# Designing an antibody Fv against a bacterial acylphosphatase

The target is a bacterial acylphosphatase: MQGAVLIEARRIRVTGRVQGVGFRYFSCEQARRQGLLGWVQNEPDGAVTGWLQGNTEAVQRMLLWLEQGPDAARVLLLEVETCELDPGLQGFDIRR

The starting Fv, numbered sequentially along each chain: VH: EVQLVESGGGLVQPGGSLRLSCAASGFDVLYKEMHWVRQAPGKGLEWVASIKLTKGETSYADSVKGRFTISADTSKNTAYLQMNSLRAEDTAVYYCARKLVLFLDYWGQGTLVTVSS VL: DIQMTQSPSSLSASVGDRVTITCRASQSIRSYLAWYQQKPGKAPKLLIYSASTLYSGVPSRFSGSRSGTDFTLTISSLQPEDFATYYCQQYYSLPFTFGQGTKVEIK

Computed backbone of the complex, before any changes:
């Protein structure tokens, strides 16, 4: 099979006005639509962090979406790290 | 609207120096990686340097290490390329570009640097 | 450094032709491959990222694909505004590296 599916994992940190604006809800909806595994979580300092795992192309589309965020959000900075795959992920969830 | 405007190019003798500027609008250079890419006349594209201010990180192509310095001034929303010890092979159009997450999406129109006796 | 080998160096084609340009990476770059279009005296314009995803505003006659380390840009029906030089670029790691370009000329 040519072009075997490429899977990757990315850890993210989103800074800006990103809590209390539906960011986790819409991020989760978008990630599930893209077929991604992982999670998003609010941090005490106001950031949102998360894990994106899945098809390389879907991860890149999700990252581009996160740069914009939902209408009510104001994304200032998206930080992205490459990570080892987490084989224990079974879906995409909102964490508290 | 995102815009990048390069300036500071010109004619310079070998061994000379120039400082290029890249004035940005529509985004904050503090929060995006800024890159310089050059193109010698009639030739292809060569990546030169990048800066990520939030991490204090700079990177350079081997062909320019020790001679060029990339920097930025957040108060002017401008990136710079200080070019020292210029050589004839540095003759090129110099583009600045913004990295959107992983790839370069917006490029300036470039500024020509000619290194010639 | 990751070498990007692009072919052909140039080609001649007529309006309406299907055009295929290829690029090979010297090692795996996954799908971290962009295609640019450059017209004389202008900066490169992003056409495709992630090997196959069209950038915003790019006409659907452009498409990209990947097979291993081989990447293809296809223009399904060449238009007058498509006569230009095309570059592939890997963004998997620094230094970013480009193919040497493919000039598409009118026949």
């Amino acid at each position: 099979m040519q072009g075997a599916v490429l899977i990757e994992a990315r850890r993210i940190r989103v800074t800006g006005r990103v809590q209390g604006v539906g960011f986790r809800y819409f991020s989760c909806e978008q990630a599930r639509r893209q077929g991604l595994l992982g999670w998003v979580q609010n941090e005490p300092d106001g950031a949102v962090t998360g894990w994106l795992q899945g098809n390389t192309e879907a991860v890149q589309r999700m990252l581009l979406w996160l740069e914009q965020g939902p209408d009510a959000a104001r994304v200032l900075l998206l930080e992205v790290e490459t990570c080892e795959l987490d084989p224990g992920l079974q879906g995409f969830d909102i964490r508290r | 609207e995102v815009q990048l405007v390069e300036s500071g190019g010109g004619l310079v003798q070998p061994g000379g120096s120039l400082r290029l500027s890249c004035a940005a609008s529509g985004f904050d250079v503090l929060y995006k990686e800024m890159h310089w890419v050059r193109q010698a006349p009639g030739k292809g594209l060569e990546w030169v340097a990048s800066i990520k201010l939030t991490k204090g990180e700079t990177s350079y192509a081997d062909s320019v290490k020790g001679r060029f310095t990339i920097s930025a001034d957040t108060s002017k929303n401008t990136a710079y390329l200080q070019m020292n010890s210029l050589r004839a092979e540095d003759t090129a159009v110099y583009y600045c570009a913004r990295k959107l997450v992983l790839f370069l999406d917006y490029w300036g129109q470039g500024t020509l640097v000619t290194v010639s006796s | 450094d990751i070498q990007m080998t692009q072919s052909p160096s140039s080609l001649s084609a007529s309006v309406g032709d299907r055009v295929t340009i290829t690029c090979r990476a010297s090692q795996s770059i996954r799908s971290y491959l962009a295609w640019y279009q450059q017209k004389p005296g202008k900066a490169p314009k992003l056409l495709i990222y992630s090997a196959s995803t069209l950038y915003s505003g790019v006409p659907s006659r452009f498409s990209g694909s990947r097979s291993g380390t081989d990447f293809t840009l296809t223009i399904s029906s060449l238009q007058p505004e498509d006569f230009a030089t095309y570059y592939c670029q890997q963004y998997y790691s620094l230094p970013f590296t480009f193919g040497q370009g493919t000039k598409v000329e009118i026949k």

All structures and binding outcomes here are computed predictions, not measurements.

## Step 1

Problem: What follows from mutating light-chain serine 31 to aspartate (CDR-L1) and serine 52 to glycine (CDR-L2)?

Solution: The modelled interface is essentially unchanged, so the starting design remains the current lead. Asp31 packs against target Leu6 and hydrogen-bonds to Thr56, while Gly52 gives up a hydrogen bond to target Glu57. Gain and loss may cancel.

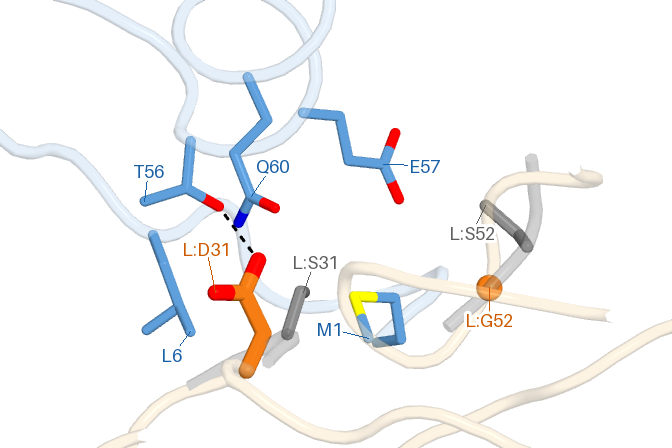
Light-chain serine 31 to aspartate and serine 52 to glycine near target Leu6, Thr56 and Glu57, with old side chains gray, new ones orange and target residues blue. Here and below, any dashes link polar atoms that lie close in one sampled model; the text goes by what most predictions agree on, which may be fewer bonds.

## Step 2

Problem: How does light-chain arginine 30 to leucine, in CDR-L1, fare?

Solution: The modelled interaction gets stronger, and this variant becomes the current lead. Arginine hydrogen-bonds to the backbone of target Ile7; leucine instead rests against target Leu6 and Glu8. Nonpolar packing seems worth more here than that bond.

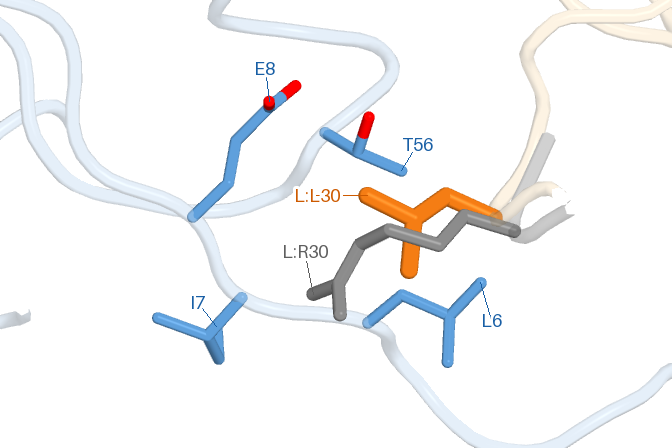
Light-chain arginine 30 to leucine, with target Leu6, Ile7 and Glu8.

## Step 3

Problem: What does heavy-chain lysine 32 to isoleucine do in CDR-H1?

Solution: The predicted effect is strongly negative, and the lead stands. Lysine forms a salt bridge with target Glu67, which uncharged isoleucine cannot. The variant has no reliable placement, suggesting that this charge pair anchors the heavy chain.

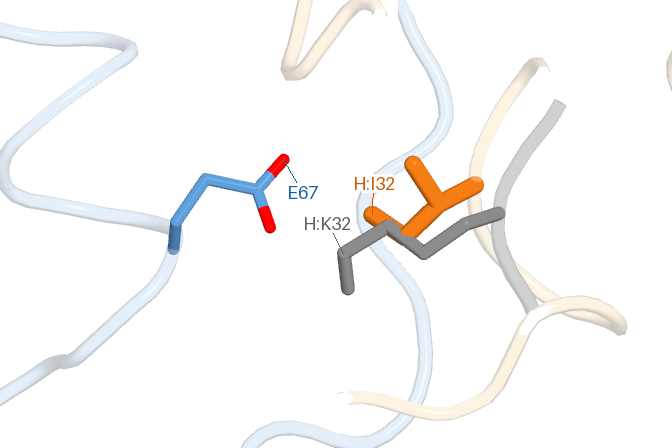
Heavy-chain lysine 32 to isoleucine, with target Glu67.

## Step 4

Problem: What happens on mutating light-chain serine 50 to tyrosine, in CDR-L2?

Solution: The modelled interface deteriorates sharply, so the mutation is dropped. Serine sits against target Gln60 and hydrogen-bonds to it. With tyrosine the docking becomes uncertain, perhaps because the ring is too large.

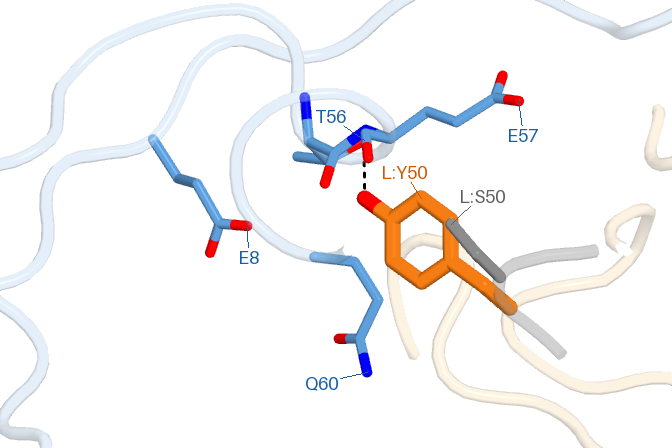
Light-chain serine 50 to tyrosine, with target Thr56, Glu57 and Gln60.

## Step 5

Problem: How do heavy-chain phenylalanine 103 to aspartate (CDR-H3) and light-chain tyrosine 49 to aspartate (framework) compare with the current lead?

Solution: The modelled interaction gets much weaker, and neither is kept. Both original rings cover Leu64 on a target helix. Carboxylates make poor partners for leucine, which may explain why no credible complex emerges.

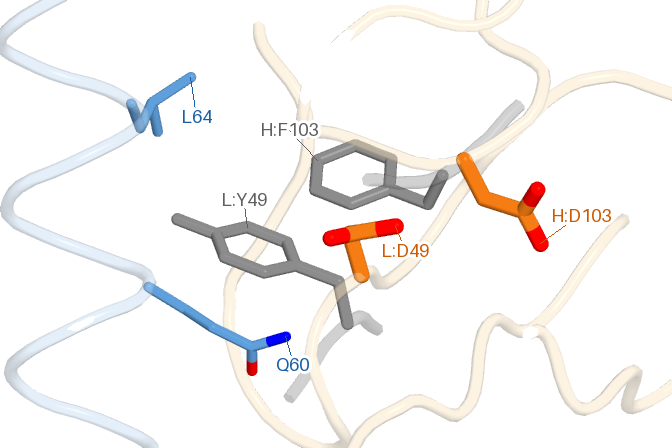
Heavy-chain phenylalanine 103 and light-chain tyrosine 49, both to aspartate, with target Gln60 and Leu64.

## Step 6

Problem: What comes of light-chain leucine 30 to tryptophan with threonine 53 to glutamine (CDR-L2)?

Solution: The predicted effect is negative, leaving the lead in place. Trp30 keeps target Leu6 but trades Glu8 for Ile7 and Thr56. Gln53 hydrogen-bonds to target Glu57 and Arg61, where threonine only grazes Arg61. These added contacts do not explain the decline.

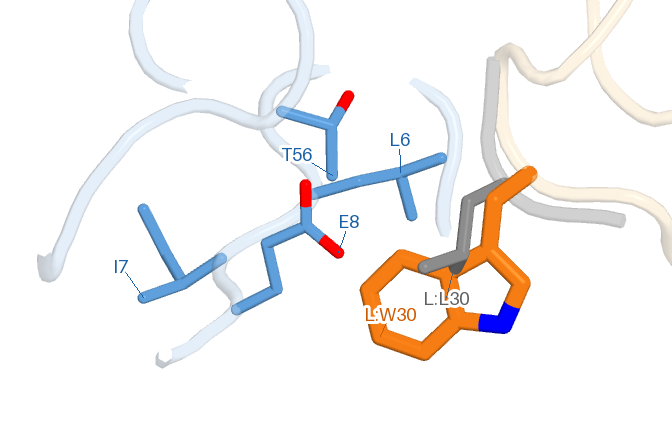
Light-chain leucine 30 to tryptophan, with target Leu6, Ile7, Glu8 and Thr56.

## Step 7

Problem: What results from heavy-chain lysine 32 to tyrosine plus light-chain serine 31 to tyrosine?

Solution: The modelled interface deteriorates greatly, and both are discarded. The charge that pairs with target Glu67 disappears, and a ring replaces a serine that only brushes the target. No trustworthy pose remains. Step 3 suggests that losing lysine could suffice, leaving light-chain Tyr31's role unclear.

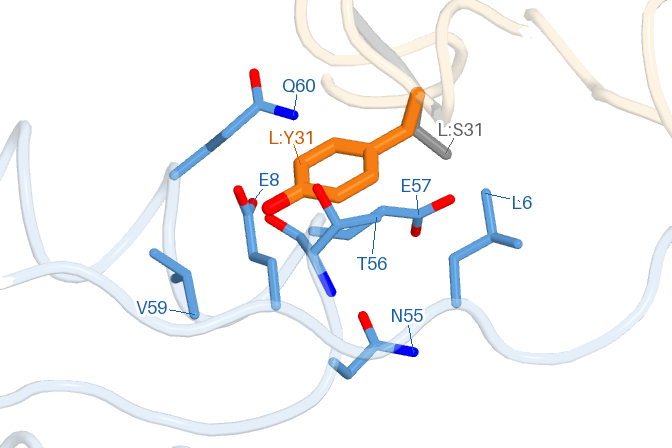
Light-chain serine 31 to tyrosine, overlaid on the earlier design's pose, with target Leu6, Thr56, Glu57 and Gln60.

## Step 8

Problem: How do light-chain serine 50 to arginine and serine 52 to alanine perform?

Solution: The predicted effect is heavily negative, so the lead holds. Ser50 bonds to target Gln60, whereas Ser52 now hardly reaches target Glu57. The variant docks unconvincingly; crowding by arginine is plausible, though untested alone.

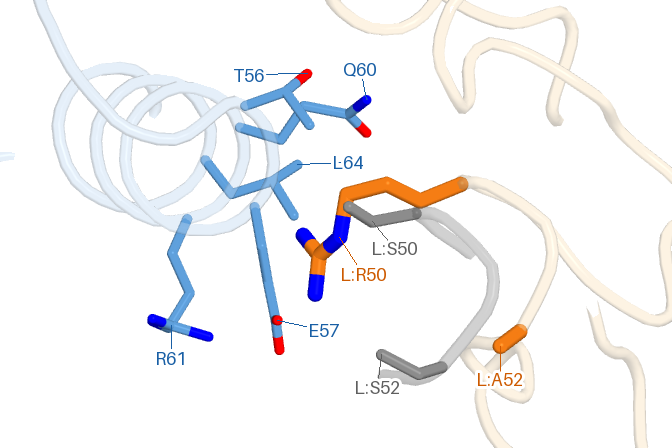
Light-chain serine 50 to arginine and serine 52 to alanine, with target Glu57, Gln60 and Arg61.

## Step 9

Problem: What is the effect of light-chain tyrosine 32 to threonine, in CDR-L1?

Solution: The modelled interaction gets far weaker, and tyrosine stays. It hydrogen-bonds to Glu8 and Arg10 on a target strand, packing against both and against Gln60. Threonine is probably too short to span these residues, and its complex is poorly defined.

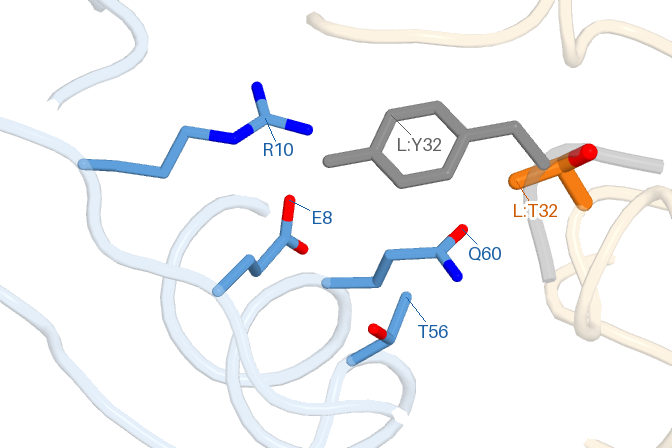
Light-chain tyrosine 32 to threonine, with target Glu8, Arg10 and Gln60.

## Step 10

Problem: What follows from light-chain serine 31 to threonine and serine 52 to arginine?

Solution: The modelled interface improves, and both mutations enter the current lead. The serines make only glancing contact. Thr31 hydrogen-bonds to target Thr56 and Gln60 and packs against Glu57, while Arg52 forms a salt bridge with that glutamate. Either or both could be responsible.

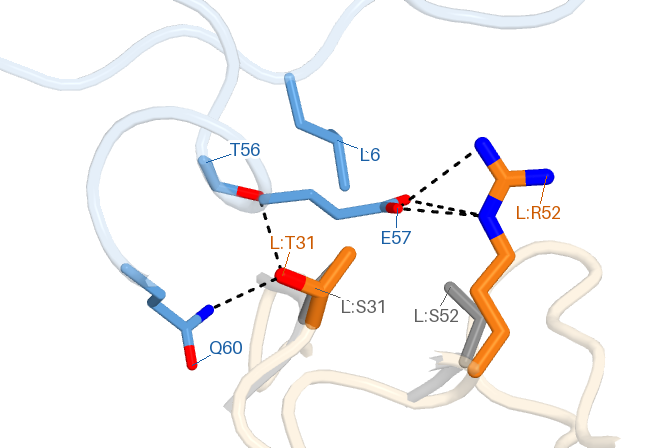
Light-chain serine 31 to threonine and serine 52 to arginine, with target Thr56, Glu57 and Gln60.

## Step 11

Problem: How do heavy-chain tyrosine 31 to threonine (CDR-H1) and leucine 102 to valine (CDR-H3) fare?

Solution: The predicted effect is markedly negative, and neither carries forward. Thr31 retains target Leu76 but loses Leu77; Val102 retains target Gln60 but loses Leu63. The smaller side chains probably cover too little hydrophobic surface.

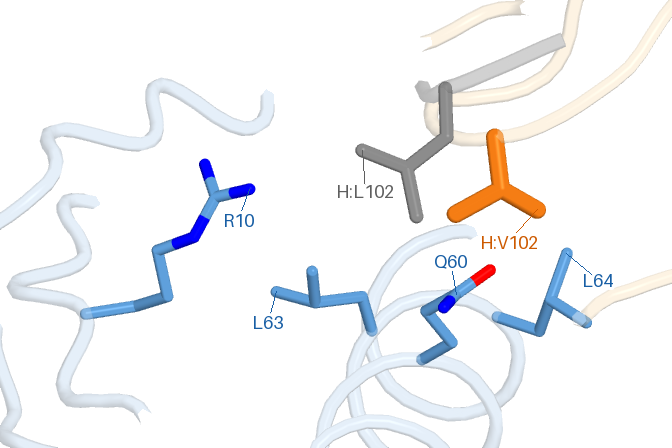
Heavy-chain leucine 102 to valine, with target Gln60, Leu63 and Leu64.

## Step 12

Problem: What does heavy-chain leucine 102 to alanine do by itself?

Solution: The modelled interaction gets much weaker, so leucine remains. Alanine loses the packing against target Gln60 and Leu63, and neighbouring heavy-chain Val101 exchanges target Leu78 for Leu64. This position apparently needs leucine's reach.

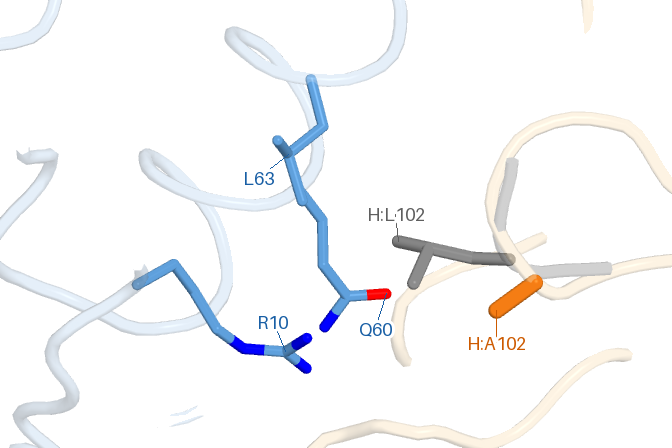
Heavy-chain leucine 102 to alanine, with target Gln60 and Leu63.

## Step 13

Problem: What happens with light-chain threonine 31 to glutamine?

Solution: The modelled interface deteriorates substantially, and threonine is retained. Its hydrogen bonds to target Thr56 and Gln60 vanish, as glutamine merely skims the surface. A short polar side chain seems better placed to make them.

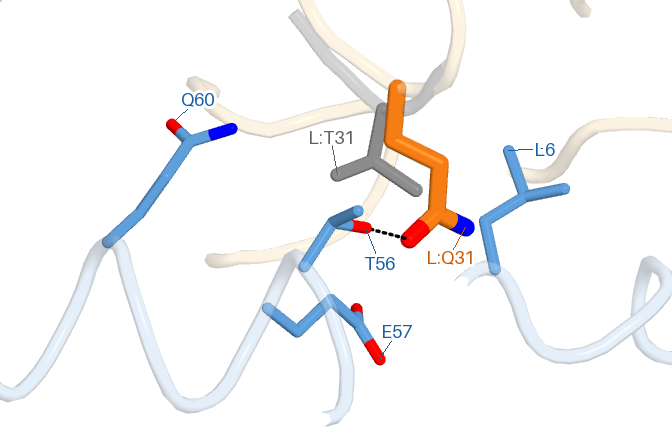
Light-chain threonine 31 to glutamine, with target Thr56, Glu57 and Gln60.

## Step 14

Problem: What comes of mutating light-chain threonine 31 to aspartate and threonine 53 to aspartate?

Solution: The predicted effect is negative; the current lead stays. Asp31 preserves the bonds to target Thr56 and Gln60, and Asp53 gains a salt bridge with target Arg61. However, both lie near target Glu57, where repulsion may outweigh the gains. Light-chain Tyr32 also loses packing against target Glu8, and heavy-chain Val101 against target Leu78.

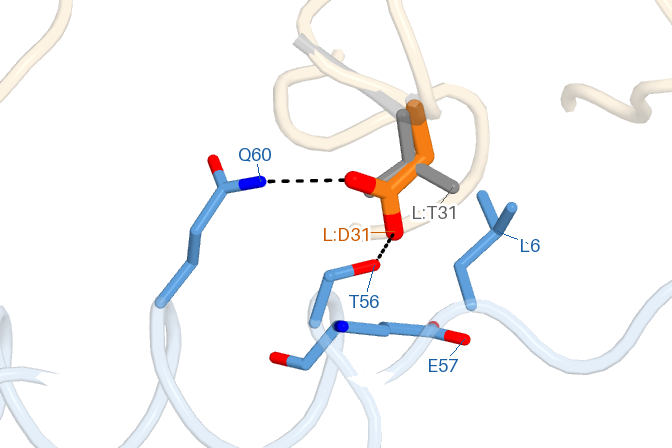
Light-chain threonine 31 to aspartate, with target Thr56, Glu57 and Gln60.

## Step 15

Problem: How does light-chain tyrosine 32 to lysine compare?

Solution: The modelled interaction gets far weaker, and lysine is rejected. It could in principle pair with target Glu8, but it lacks the flat ring and may repel target Arg10. The variant finds no dependable orientation.

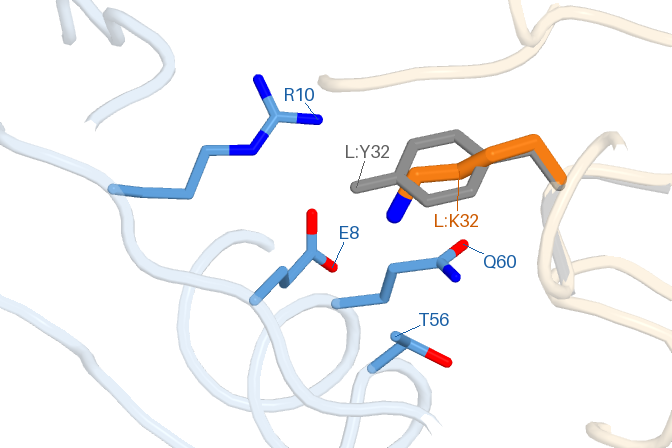
Light-chain tyrosine 32 to lysine, overlaid on the earlier design's pose, with target Glu8, Arg10 and Gln60.

## Step 16

Problem: What results from light-chain tyrosine 32 to phenylalanine with serine 50 to asparagine?

Solution: The modelled interface deteriorates severely, so the lead is unchanged. Phenylalanine lacks the hydroxyl for bonding to target Glu8 and Arg10, while asparagine alters the contact with target Gln60. The pose is uncertain, and either mutation could be the cause.

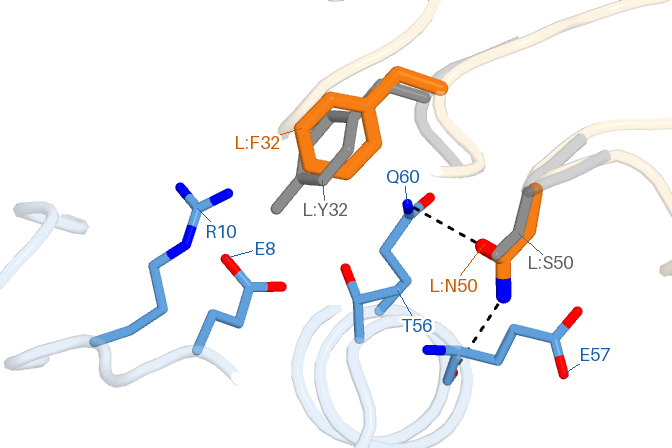
Light-chain tyrosine 32 to phenylalanine and serine 50 to asparagine, with target Glu8, Arg10 and Gln60.

## Step 17

Problem: How do heavy-chain leucine 100 to serine (CDR-H3) and light-chain serine 50 to isoleucine perform?

Solution: The modelled interaction gets stronger, making this the current lead. Ser100 largely gives up leucine's packing against target Glu67, but heavy-chain Val101 gains a backbone hydrogen bond to that glutamate and packs against target Leu64. Ile50 trades serine's bond to target Gln60 for packing across Glu57 and Gln60, so that bond appears dispensable. Neither mutation can be credited alone.

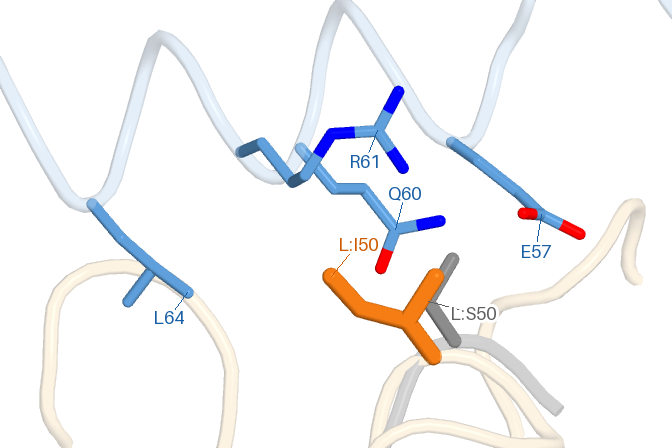
Light-chain serine 50 to isoleucine, with target Glu57, Gln60 and Leu64.

## The resulting design

The best design combines the mutations from steps 2, 10 and 17: VH: EVQLVESGGGLVQPGGSLRLSCAASGFDVLYKEMHWVRQAPGKGLEWVASIKLTKGETSYADSVKGRFTISADTSKNTAYLQMNSLRAEDTAVYYCARKSVLFLDYWGQGTLVTVSS VL: DIQMTQSPSSLSASVGDRVTITCRASQSILTYLAWYQQKPGKAPKLLIYIARTLYSGVPSRFSGSRSGTDFTLTISSLQPEDFATYYCQQYYSLPFTFGQGTKVEIK

Its modelled interface is confidently placed and greatly improved over the start.

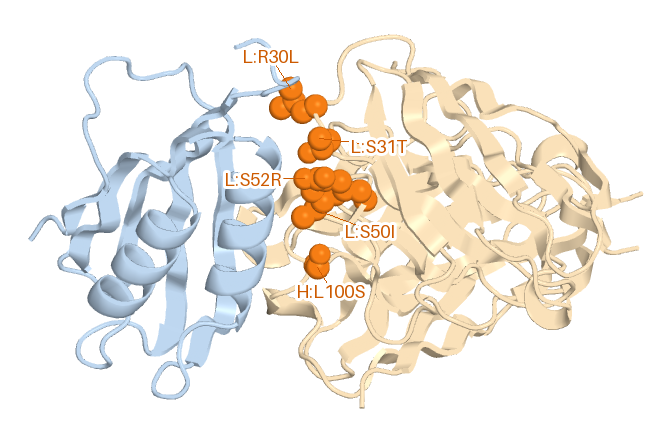
The whole final complex, with the target pale blue, the binder pale orange and side chains that differ from the start as orange spheres.

## What this target wants

The predictions favor hydrophobic cover for the target's leucines. Heavy-chain Val101, Leu102 and Phe103, with light-chain Tyr49, surround target Leu64, and Val101 also reaches Leu63 and Leu78. Heavy-chain Tyr31 covers target Leu76, and light-chain Leu30 covers target Leu6.

They favor positive partners for the target's helical glutamates: heavy-chain Lys32 for Glu67 and light-chain Arg52 for Glu57. Light-chain Tyr32 supplies a ring and hydroxyl for target Glu8 and Arg10, and Thr31 a short polar group for target Thr56 and Gln60. Compact, nonpolar light-chain Ile50 is favored in combination with heavy-chain Ser100.

The predictions argue against replacing heavy-chain Lys32 or light-chain Tyr32, shortening heavy-chain Leu102, and putting long or bulky residues at light-chain positions 31 and 50. Paired aspartates are also disfavored, whether against target Leu64 or around target Glu57.